The target is a DUF7344 domain-containing protein from Halobacteriales.

Target sequence: MDLDEVLRAISNRERRFALYYLRERGSSSVERLADVVGTWLAVEDGTAPVDVEERDRLFRALRETHLPELSELGLVDYDPGAGDVSLVPPCGVVDPLLETTAALEQARRVPPSAEAAAARNDDAL

Starting binder sequence: DASFWLATMRVITEAFSYEGLRKLTEEEIEKREEEVAERLREMAREMGIPEEEVEREIRAFENYMRKYLELKQ

The predicted pose of the binder on its target:
């Protein structure tokens, strides 16, 4: 598997969060995955809750684009007829990359008090 | 390490996804919030996570749910 292709595939935030969930659960329906990923991103961003339109957009993006491409790369086992997806057991490069990106996602979350201080000083860099 | 964050977000997103919530009344949602918060506290105790860290995660999902309830009206 080409490292450039893997990095390109996981540069998409929706795909990373889908893969994080699948790493925790092993498998999911595509409908459930869309619901969970949309909720997760909204909680992380502190934005408006996911409505029906956004959930449906994410469902279509997963069904038509993300999961077929991840399946072609061998990252997931996607059955479009059944609407089910499961994580392919980890391989050498992909699992460490996702562990690293997950840690970076969490590190980007700045506590409220640290956020206020960082906002005052962040432009110095 | 992100293991508590990942486990926490799995619990939250499964409990408070759109499909999970749209059939519930406000009272049922509030009860579910309390149940999930207690589950997260138990999980944090088992994993040795500082109380401050778990309460930060609880605040984040409670803020999300407050916005959800405002929009549902």

All structures and binding effects described here come from a prediction model, not from laboratory measurements.

## Variant 1: Y64W

Y64W, in the binder's fourth helix, is computed to be unfavorable. Tryptophan touches the same target residues as tyrosine (T39, A42, V43 and P49), while binder Y18 loses its packing against target R55. The larger ring may shift the fit without finding new partners.

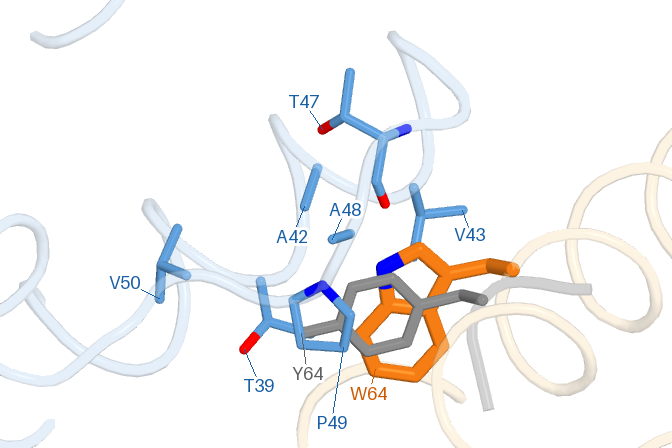
Y64W near target T39, A42, V43 and P49, with the old side chain gray, the new one orange and target residues blue. In every panel, a dashed line is a polar contact in that particular model; the discussion ignores those that don't recur across predictions.

## Variant 2: L6V

With L6V in the first helix, the modelled interaction is essentially unchanged, and the starting design remains the current lead. Leucine reaches target Y20, E24, W40 and A102; the shorter valine reaches only E24. New packing by binder A2 and R10 may compensate.

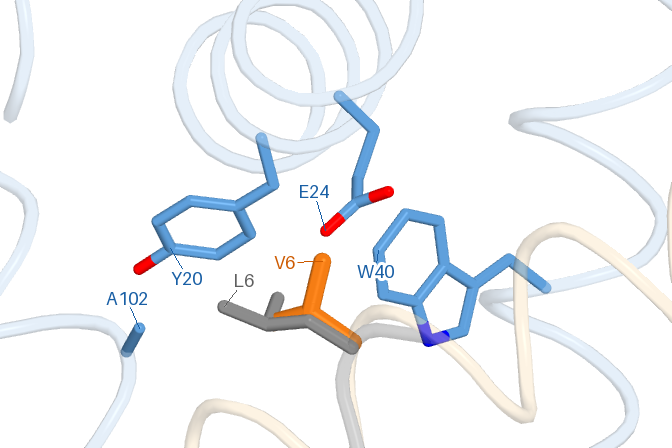
L6V beside target Y20, E24, W40 and A102.

## Variant 3: W5V and M9I

Combining W5V and M9I in the first helix gives what is expected to be a much weaker binder, with no reliable pose. In the current lead, W5 lies against target F17, W40, E44, A102, E105, Q106 and R109 and hydrogen-bonds to E44, while M9 touches W40 and V43. Valine could hardly cover the tryptophan's surface, though isoleucine may share the blame.

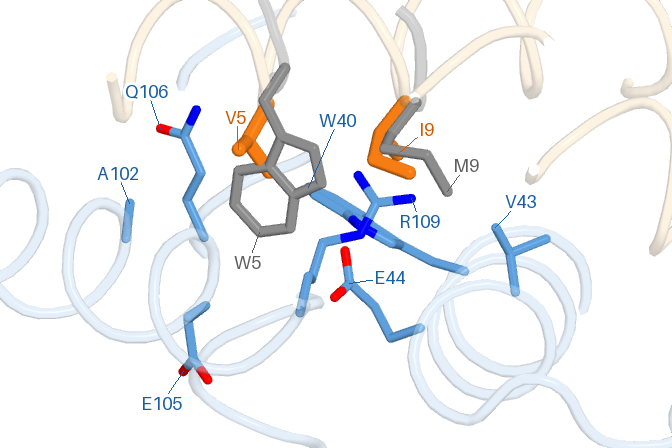
W5V and M9I among target W40, V43, E44 and Q106.

## Variant 4: E57D and K67Q

The fourth-helix pair E57D and K67Q is computed to be about neutral and is not kept. Aspartate preserves the salt bridge to target R109. Glutamine still rests on target P49 but gives up lysine's hydrogen bond to the G46 backbone, suggesting that this bond is dispensable.

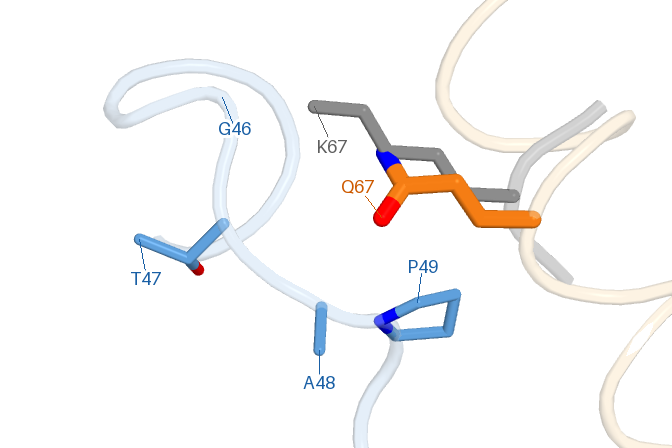
K67Q near target G46 and P49.

## Variant 5: E19V and E57V

E19V in the second helix, together with E57V in the fourth, leaves the design far less likely to bind, by the model. No trustworthy pose emerges. E19 and E57 normally form salt bridges with target R55 and R109, respectively, and valine can replace neither. Either loss, or both, could be responsible.

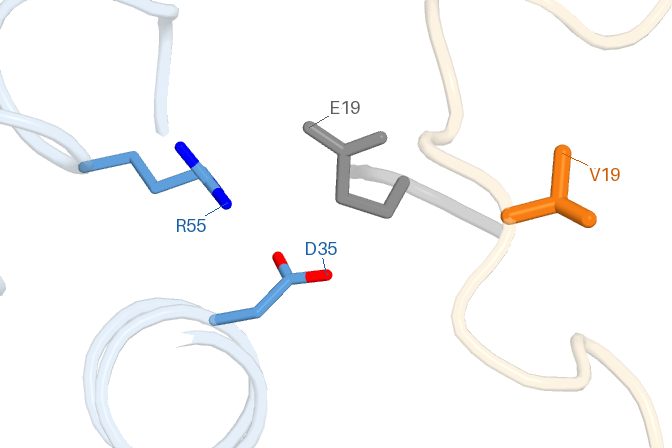
E19V overlaid on the earlier pose, with target D35 and R55.

## Variant 6: T13A

The modelled interaction gets stronger with T13A in the first helix, and this becomes the current lead. Alanine keeps threonine's contacts with target V36 and W40 but drops T39, while binder R10 gains packing against target E24. A small, helix-friendly side chain plausibly sits more comfortably on this hydrophobic patch than a branched, polar one.

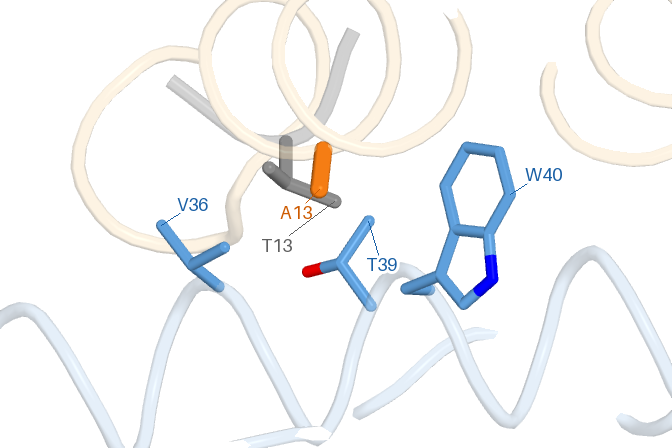
T13A facing target V36, T39 and W40.

## Variant 7: A60L

By the score, A60L in the fourth helix is level with the current lead, so alanine stays. Alanine only grazes target V43, and leucine merely brushes V43 and R109, while binder R56 loses contact with target P111. The added bulk apparently finds little to grip.

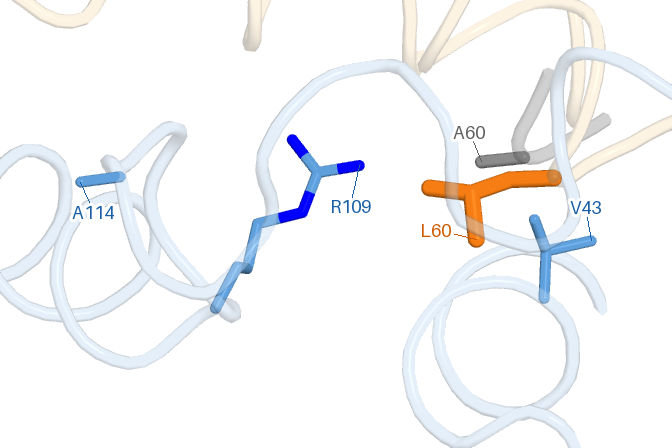
A60L near target V43, R109 and A114.

## Variant 8: E57Q and Y64F

Together, E57Q and Y64F in the fourth helix are computed to be strongly unfavorable. Glutamine reduces the salt bridge with target R109 to a hydrogen bond. Phenylalanine loses contact with target T39, along with the hydrogen bond that Y64 makes to the target's V50 backbone in the current lead. Packing also thins elsewhere, and the two mutations' effects cannot be separated.

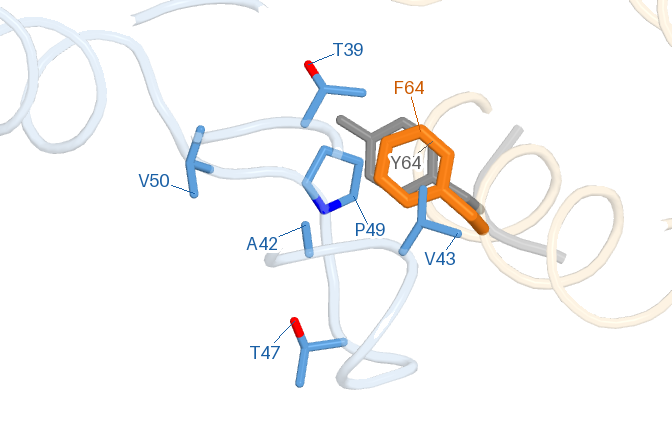
Y64F beside target T39, A42, V43, P49 and V50.

## Variant 9: Y68H

The variant carrying Y68H, in the fourth helix, is expected to be a weaker binder. Both rings touch target P49, so the local contacts do not explain the drop. Binder Y64 gains a hydrogen bond to the target's T47 backbone but leaves T39, and binder E19 and R56 lose packing, which may reflect a less snug pose.

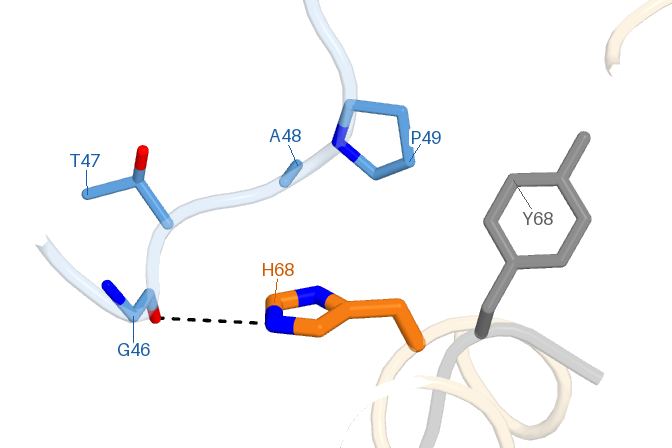
Y68H near target P49, with the old binder overlaid on the new pose.

## Variant 10: E19F and N63Q

With E19F in the second helix and N63Q in the fourth, the design is far inferior by the score and has no dependable pose. N63 has no consistent target partner, whereas E19 pairs with target R55 and makes a backbone hydrogen bond to target D35. Losing that charge seems the likelier cause, though it is not isolated.

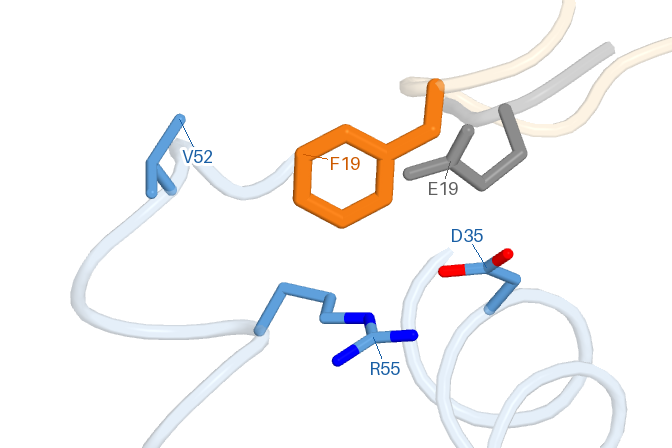
E19F near target D35, V52 and R55.

## Variant 11: E14R and Y18F

E14R and Y18F, in the first and second helices, make the variant much less likely to bind, by the model, which cannot place it with confidence. E14 ordinarily hydrogen-bonds to target Y21 and pairs with R25, close to R32, so an arginine here would probably be repelled. Y18 lies against target D51, V52 and R55; the cost of losing its hydroxyl alone is unknown.

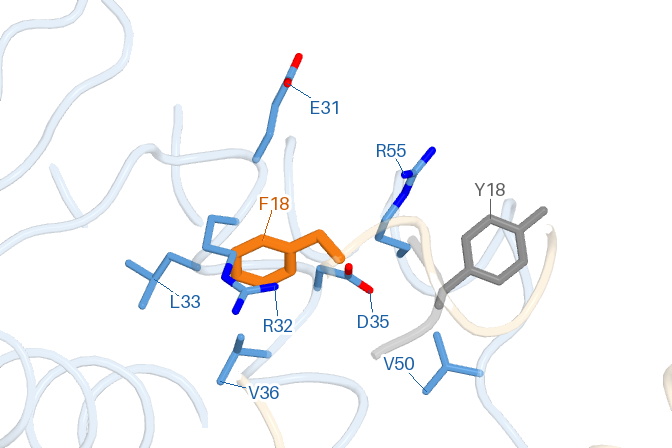
Y18F overlaid on the earlier pose, near target R32, D35 and R55.

## Variant 12: A2E and S17G

The modelled interaction gets much weaker with the loop mutations A2E and S17G, and the pose becomes uncertain. A2 sits against target A102 and A103, a nonpolar spot that may not suit a carboxylate. S17 hydrogen-bonds to target D35, and glycine removes its hydroxyl and could loosen the loop. Either might account for the result.

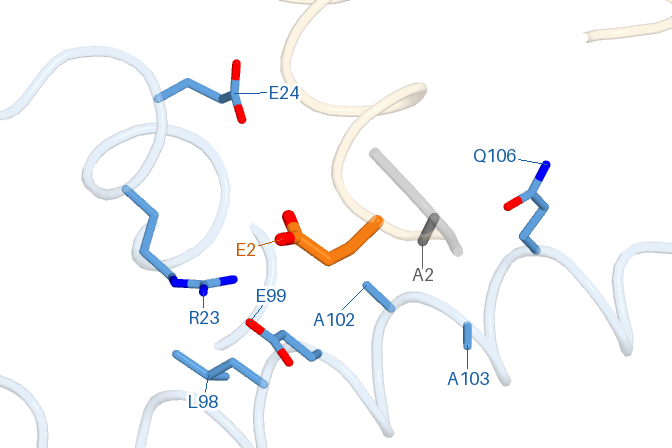
A2E overlaid on the earlier pose, near target E99, A102 and A103.

## Variant 13: M9F and K67N

M9F in the first helix, paired with K67N in the fourth, is computed to be highly unfavorable. Phenylalanine adds target Y21 to methionine's current partners, F17, Y20 and W40, but binder A13 loses W40, so the rigid ring may crowd the site. Asparagine keeps target P49 and drops the G46 hydrogen bond, a loss tolerated in variant 4. That points tentatively to M9F.

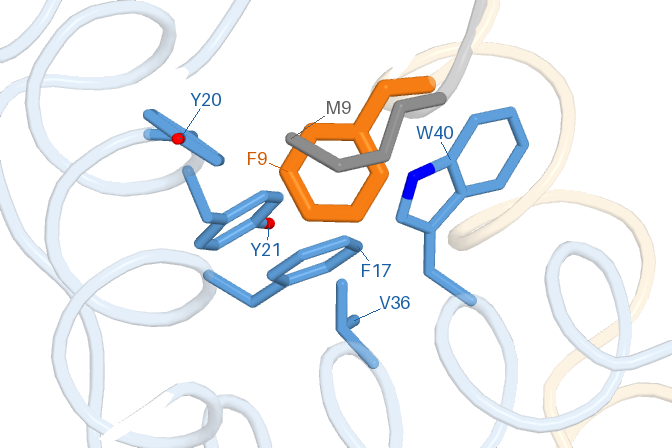
M9F among target F17, Y20, Y21 and W40.

## Variant 14: M9R and K67D

The variant with M9R and K67D is expected to be a stronger binder and takes over as the current lead. Arginine gives up target F17 and Y20 but stays on W40 and forms a salt bridge with E44, despite the positive R109 nearby. Aspartate retains target P49 without the G46 hydrogen bond. The new salt bridge is a plausible explanation, although neither mutation is tested alone.

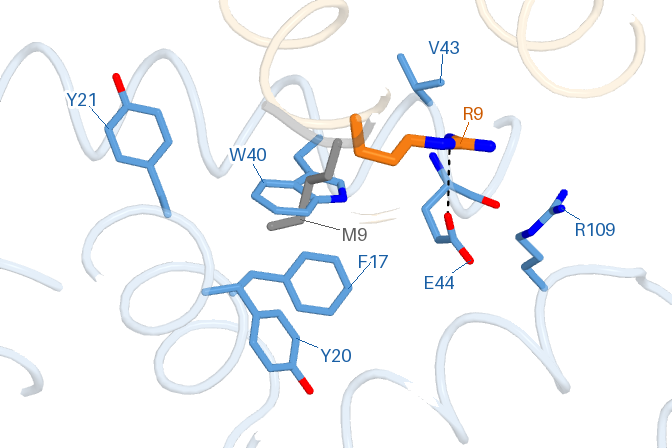
M9R near target W40, E44 and R109.

## Variant 15: R10T and V11I

Adding R10T and V11I in the first helix yields a design that is superior by the score, and both are carried forward. Threonine keeps arginine's packing against target Y21, E24 and R25, losing the salt bridge to E24 but also the like-charge encounter with R25. Isoleucine just reaches R25, where valine has no steady contact, and binder L6 gains packing against target E24. Relief of repulsion may contribute, but the credit belongs to the pair.

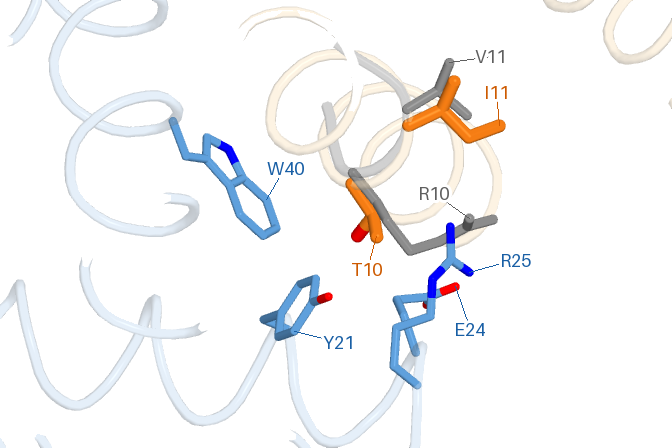
R10T and V11I beside target Y21, E24 and R25.

## Variant 16: E19Y and E53N

E19Y in the second helix and E53N in the fourth make the modelled interaction far weaker. Neither new residue holds a steady target contact. E19's links to target D35 and R55 disappear, as does E53's hydrogen bond to target Q106, and binder Y18 leaves target D51 and V52. The second helix seems to lose its footing, though E53N may also contribute.

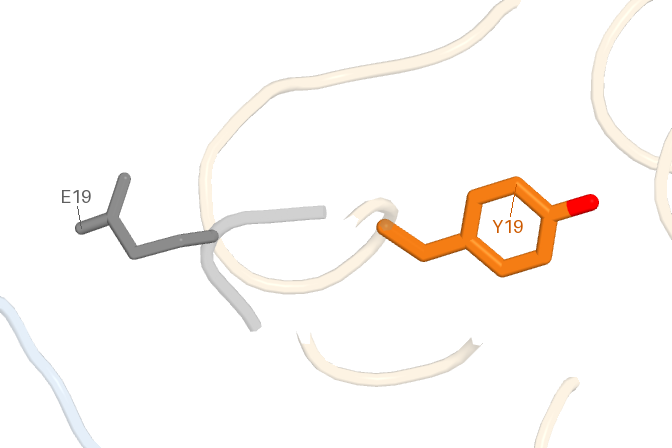
E19Y, with the old binder overlaid on the new pose and no target residue close enough to draw.

## What the predictions favor

The best design is variant 15, carrying M9R, R10T, V11I, T13A and K67D. It is expected to be a much stronger binder than the starting design, and its interface is predicted with confidence.

Final binder sequence: DASFWLATRTIIAEAFSYEGLRKLTEEEIEKREEEVAERLREMAREMGIPEEEVEREIRAFENYMRDYLELKQ

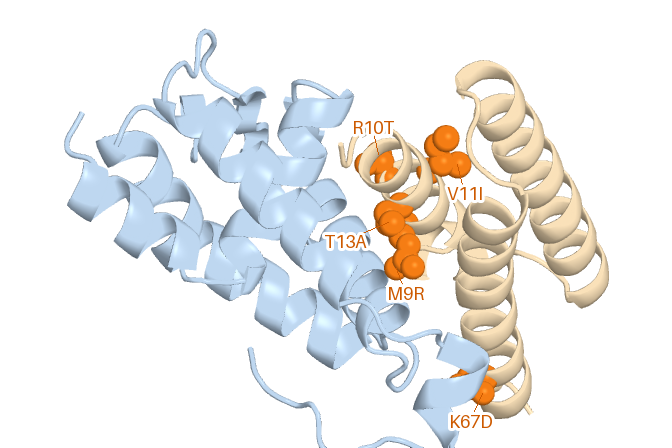
The final complex, with the target pale blue, the binder pale orange and the mutated side chains as orange spheres.

The predictions favor a first helix seated around target W40, with a broad aromatic at binder position 5 and a small alanine at 13; position 6 accepts leucine or valine. Arginine at 9, reaching target E44, and neutral threonine at 10, beside target R25, are each favored as part of a pair.

Acidic residues at binder positions 14, 19 and 57 match target R25, R55 and R109, and binder S17 hydrogen-bonds to target D35. Every variant that removes one of these charges or that serine fares far worse in the model, although each includes a second mutation. Binder tyrosines 64 and 68, against target P49, are best retained, while position 67 can do without its hydrogen bond.

The changes to avoid are loss of those charge pairs, tryptophan at 64, histidine at 68 and, more tentatively, a small residue at 5 or phenylalanine at 9.